# Tuning a helical minibinder against a flavodoxin family protein

The target was a flavodoxin family protein from Eubacteriales, and the sequence used may represent just one of its domains. The site combined a hydrophobic surface, exposed loop backbone and an acidic patch, and the binder, a 71-residue miniprotein, lay against it with two helices. Nothing was measured experimentally: all structures and binding effects here were computational predictions.

Target sequence: MKKVILLSGSPNANGNTVTTLEKCADVIRKNGVEAEVVSIAGLDVKDCMSSSDKSTDGFDEIIEKIKNAQGLIVGGPVYWGTVRGELMVALQRIAMASKDNGRFLSRMVGGPIAVARRGGLTSSIEEMMMFYLTNDMIVPGSTYWNIVFAGKEGTALEDEEGISTVERFSENVAFLVNKIND

Starting binder: SDDEAEDLRREIRMLLELLVHSARFYSKRIQAAIDRGDVEAAARLARSYANRSESILDNLSIAVERLAALS

On the target, the hydrophobic surface included L121, Y144, W145, I147 and F149, a loop ran from R117 to G120, and the acidic patch comprised E158, D159, E160 and E161. Below, residues numbered 80 or higher belong to the target and the rest to the binder. Each variant was built on the current lead, initially the starting binder.

## The acidic patch and the surface around F149

The first variant, R52K/N59Y, altered helix 2. R52 had formed salt bridges with the target's D159 and E161, packed against F149 and hydrogen-bonded to the backbone of I147, while N59 had bonded to the backbone of R117 and G119. Relative to the current lead, the pair was predicted to bind worse. K52 kept the salt bridges but lost the I147 bond, and the binder's S22 lost its bond to E161. Y59 bonded to the backbone of R117 and R118 and packed against R118 and F149. Lysine offers fewer hydrogen-bond donors than arginine, which may have mattered, but either mutation could have been responsible. Neither was kept.

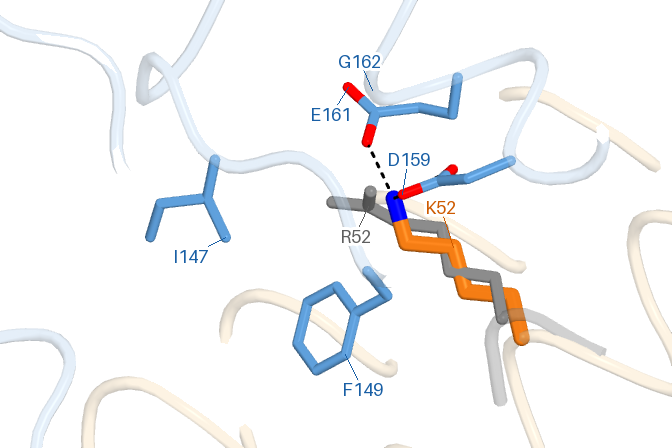
R52K beside target I147, F149, D159 and E161, with the old side chain in gray, the new one in orange and target residues in blue. Dashes in these pictures mark polar contacts in a single prediction; some don't hold up in repeat predictions, and the text doesn't count them.

L18I changed a helix 1 leucine that lay against Y144, W145, I147 and F149. It was expected to leave the complex essentially unchanged. I18 kept the aromatic neighbors but not I147, and the binder's L15 now reached F149. One hydrophobic shape apparently served as well as the other, and the lead stayed as it was.

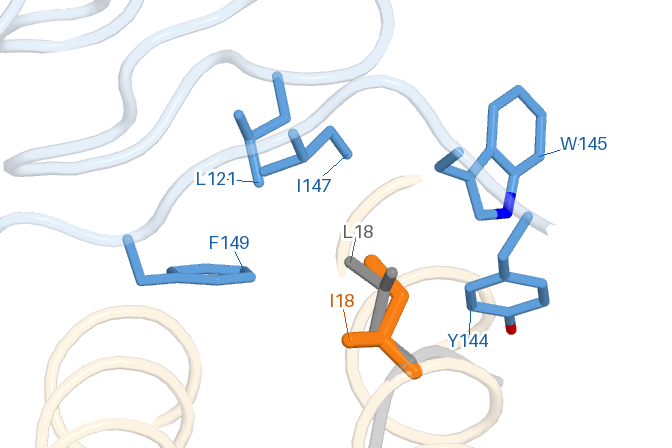
L18I near target Y144, W145, I147 and F149.

S48R replaced a helix 2 serine that packed against E160 and hydrogen-bonded to the backbone of E158 and E160. When introduced into this binder, it was predicted to impair binding severely, and it was dropped. The complex could not be modelled reliably. A positive charge might seem to suit an acidic patch, but the serine sat right against the target's backbone, where arginine probably had no room.

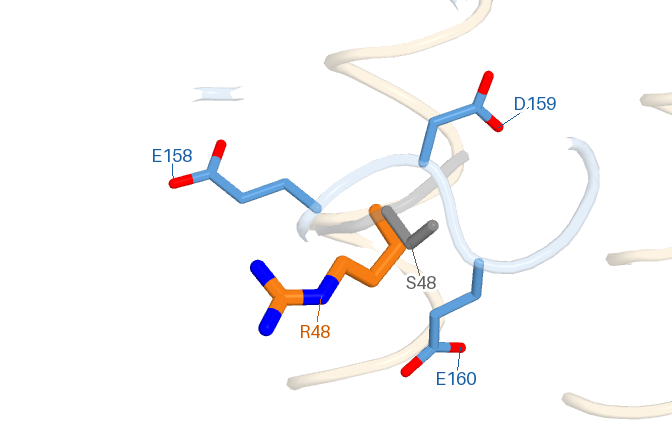
S48R beside target E158, D159 and E160.

R52H put histidine in place of the arginine that bridged D159 and E161. After this mutation, the predicted affinity was far lower, and it too was discarded. No dependable binding arrangement emerged. Histidine is shorter and mostly uncharged at neutral pH, so it probably could not sustain the salt bridges.

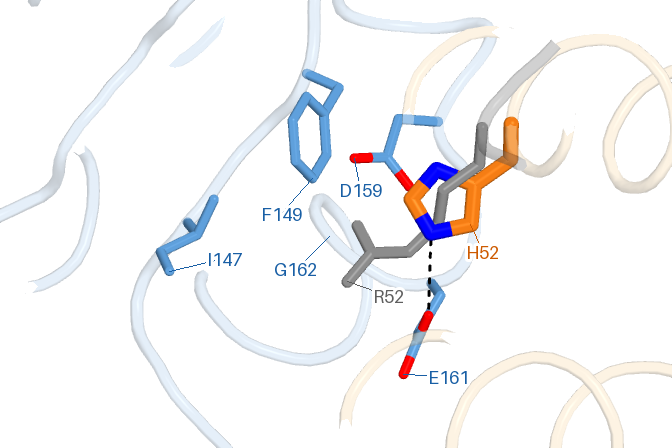
R52H near target I147, F149, D159 and E161.

R44Q changed another helix 2 arginine, which packed against E160 and formed a salt bridge with it. Compared with the current lead, this variant was predicted to bind more weakly. Q44 only grazed E160, suggesting that the charge and reach of arginine had been useful. R44 stayed.

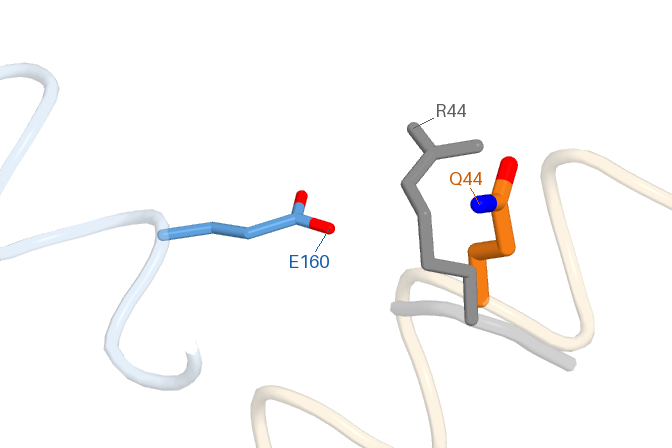
R44Q beside target E160.

## Packing along the two helices

F25W enlarged a helix 1 aromatic residue that rested on E161 and S164. It was expected to strengthen the complex. W25 retained those contacts and extended to E160. Glutamate has a nonpolar stretch beneath its charged tip, and the broader indole ring plausibly covered more of that surface. This variant became the current lead.

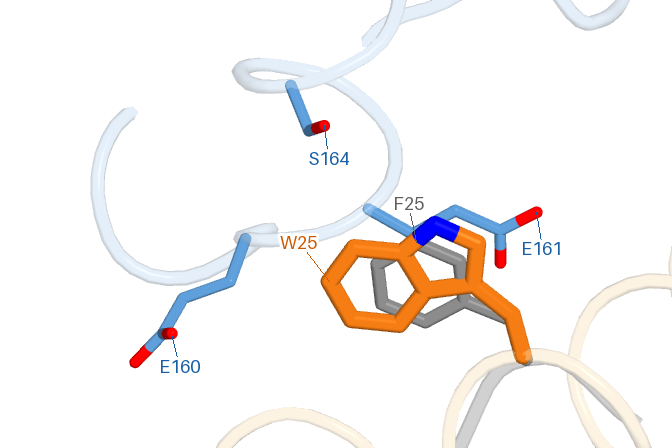
F25W against target E160, E161 and S164.

L15M/E17Y changed two helix 1 residues: L15 had only brushed L121, and E17 had made a backbone hydrogen bond with Y144. Together, the mutations had no appreciable effect on predicted binding. M15 packed against L121, with no evident benefit, while Y17 kept the hydrogen bond, as might be expected of a main-chain interaction. The pair was not carried forward.

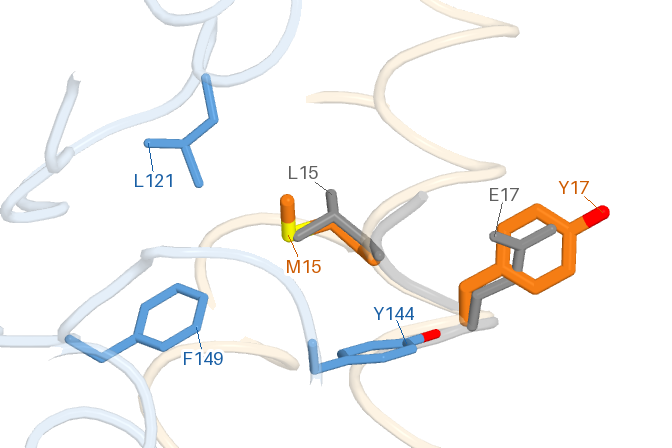
L15M/E17Y near target L121, Y144 and F149.

L18I/I56Q combined the earlier swap on the hydrophobic surface with a change to a helix 2 isoleucine that touched F149. Afterwards, the computed affinity was about the same. I18 again gave up I147, and Q56 still lay against F149, perhaps through the nonpolar part of its side chain. Elsewhere, the binder's E11 lost its hydrogen bonds to T122, while L15 and N51 gained packing on F149 and E158, respectively. These shifts may have offset one another, and the lead was unchanged.

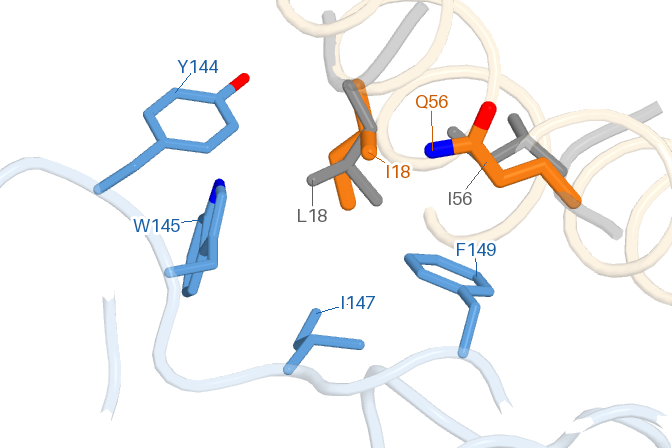
L18I/I56Q near target Y144, W145, I147 and F149.

S55M lengthened a helix 2 serine that also touched F149. Relative to the current lead, it was predicted to bind about the same. M55 reached R117 and G151 as well as F149, but the contacts did not explain why this brought no gain. The mutation was not adopted.

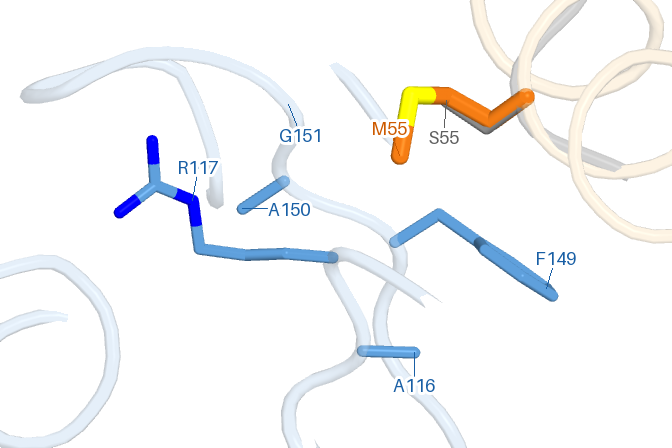
S55M among target R117, F149 and G151.

M14F/L18I changed neighboring turns of helix 1. In the current lead, M14 lay against L121, T122, W145 and I147, and L18 against Y144, W145, I147 and F149. The pair was expected to strengthen the complex. F14 kept the methionine's partners and added I125, while I18 again lost I147 and L15 reached F149. A rigid aromatic ring may have filled this hydrophobic area more completely. L18I had been neutral earlier, but M14F was never tested alone, so the two may have worked together. Both joined F25W in the current lead.

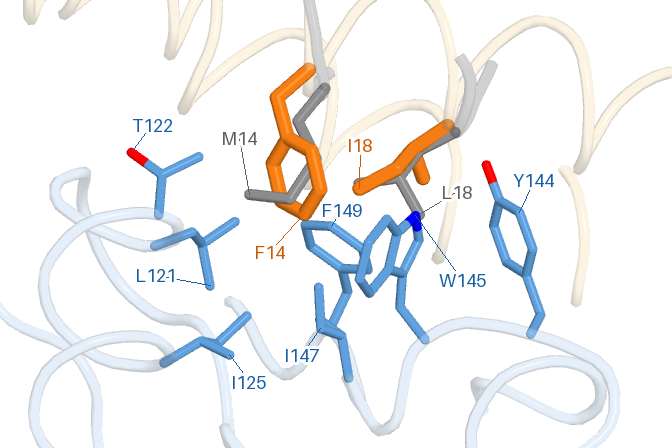
M14F/L18I against target L121, T122, I125, Y144, W145, I147 and F149.

## The R118 loop, outlying positions and the acidic patch

I62E placed an acid on helix 2 where isoleucine had packed against R118. When introduced into this binder, it had no clear effect on predicted binding. E62 made only glancing contact with R118 and formed no salt bridge, so opposite charges nearby were apparently not enough. I62 was retained.

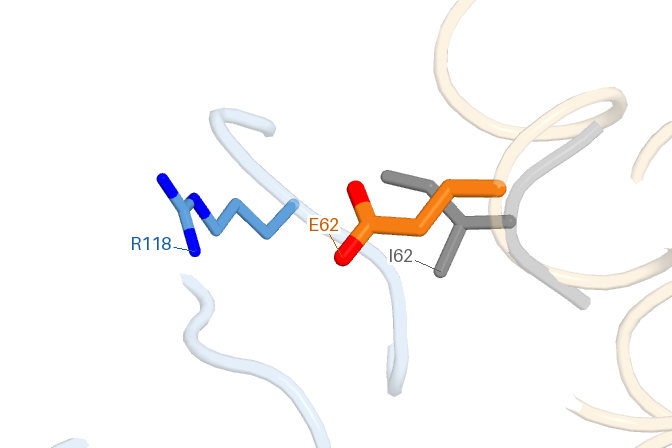
I62E beside target R118.

D2E altered a residue at the start of helix 1 that had no consistent contact with the target. After this mutation, the predicted affinity was essentially the same. E2 likewise stayed clear of the target and preserved the charge, which probably explained the result. It was not kept.

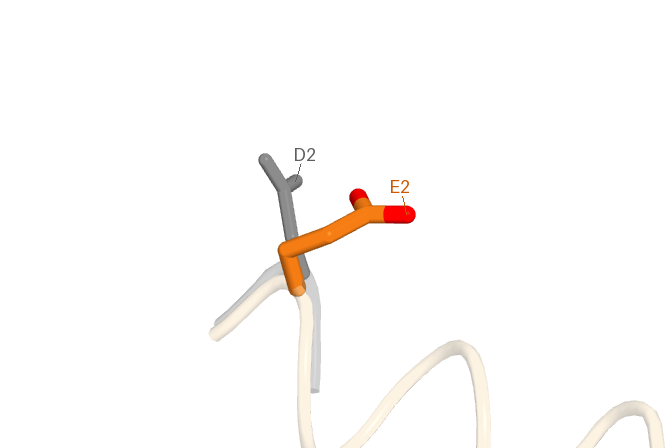
D2E, with no target residue close enough to be drawn.

V20S/I62E paired a change at a helix 1 valine that made no regular target contact with the same replacement of the isoleucine on R118. Against the current lead, this variant was predicted to bind about equally well. S20 remained out of contact, and E62 merely skimmed W80 and R118. Both positions seemed peripheral, and neither mutation was adopted.

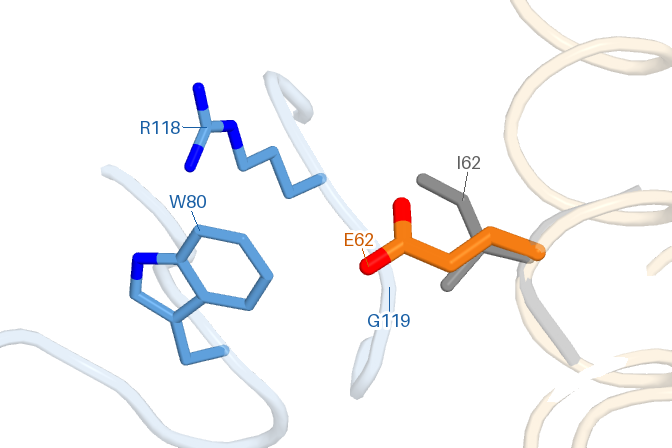
I62E near target W80, R118 and G119.

S48T/R66Q changed two helix 2 residues, the serine bonded to the backbone of E158 and E160 and an arginine resting on W80. The pair was expected to weaken the complex. T48 still touched E160 but lost the backbone bonds, Q66 no longer held on to W80, and the binder's N51 stopped packing against E158. Threonine's extra methyl group may have displaced the hydroxyl in a tight space, consistent with S48R, although R66Q could also have contributed. Both were set aside.

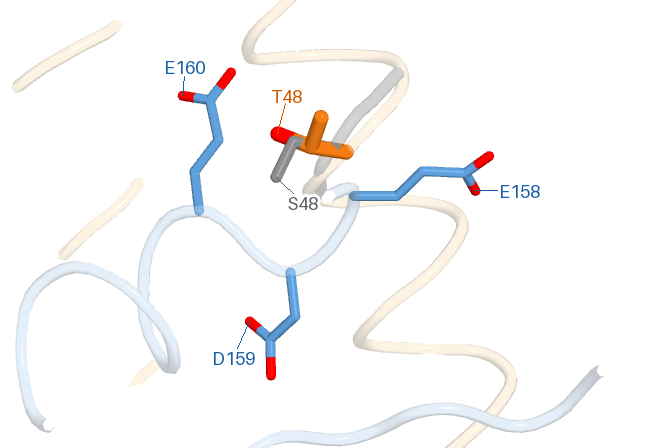
S48T beside target E158, D159 and E160.

Q31R added a positive charge on helix 1, at a glutamine with no lasting target contact. In this binder, it made no real difference to predicted binding. R31 also failed to engage the target, and N51 lost its packing on E158 at no apparent cost. The charge was probably too remote to matter, and the lead stood.

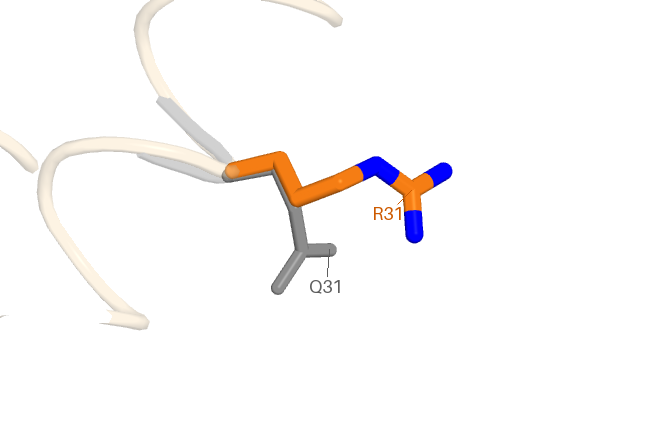
Q31R, with no target residue near enough to be shown.

R52M substituted a long, neutral side chain for the arginine that lay against F149 and formed salt bridges with D159 and E161. After this mutation, the predicted affinity was far lower, and R52 was retained. M52 still packed against F149 and D159, but the salt bridges were gone. Together with the histidine result, this suggested that packing could not replace a positive charge between those two carboxylates.

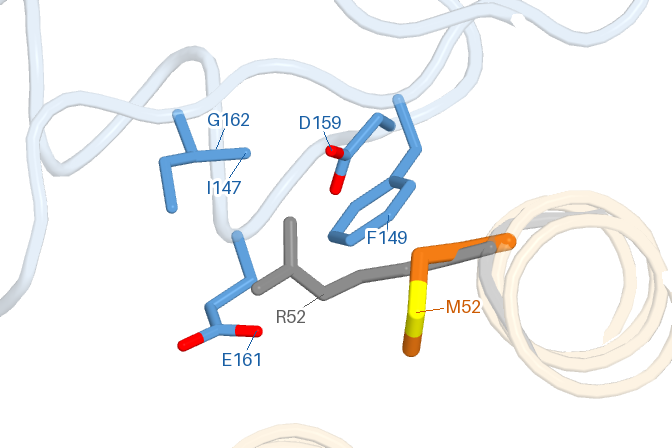
R52M near target F149, D159 and E161.

## The interface as a whole

The best design carried M14F, L18I and F25W. It had a confidently modelled interface and was predicted to bind better than the starting binder.

Final binder: SDDEAEDLRREIRFLLEILVHSARWYSKRIQAAIDRGDVEAAARLARSYANRSESILDNLSIAVERLAALS

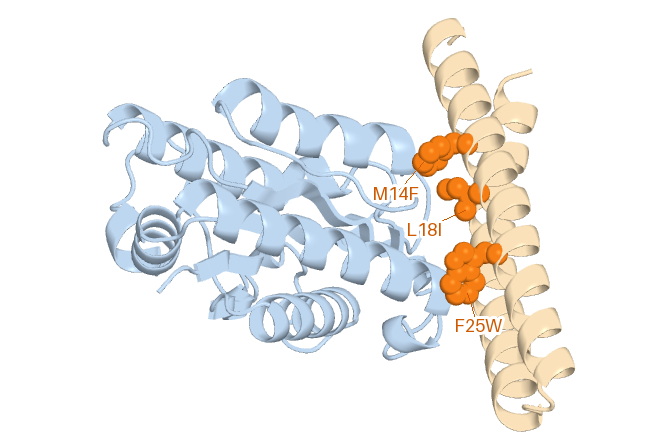
The final complex, with the target in pale blue, the binder in pale orange and the side chains that differ from the start as orange spheres.

At the target's acidic patch, the predictions favored arginine at binder position 52 to pair with D159 and E161, arginine at 44 to pair with E160, and a small serine at 48 to bond to the backbone. Tryptophan was preferred to phenylalanine at 25, over E160 and E161. On the hydrophobic surface, they favored phenylalanine at 14 together with isoleucine at 18, covering L121, I125, Y144, W145, I147 and F149.

Other binder residues supplied hydrogen bonds in the final model but were never varied individually: E11 to the G120–T122 stretch, H21, S22 and Y26 to E161, N51 to E158, and N59 to G119. The changes tried at positions 2, 15, 17, 20, 31, 55, 56 and 62 offered no predicted gain. Above all, the predictions argued against removing the positive charge at 52 or 44, and against placing a bulky side chain at 48.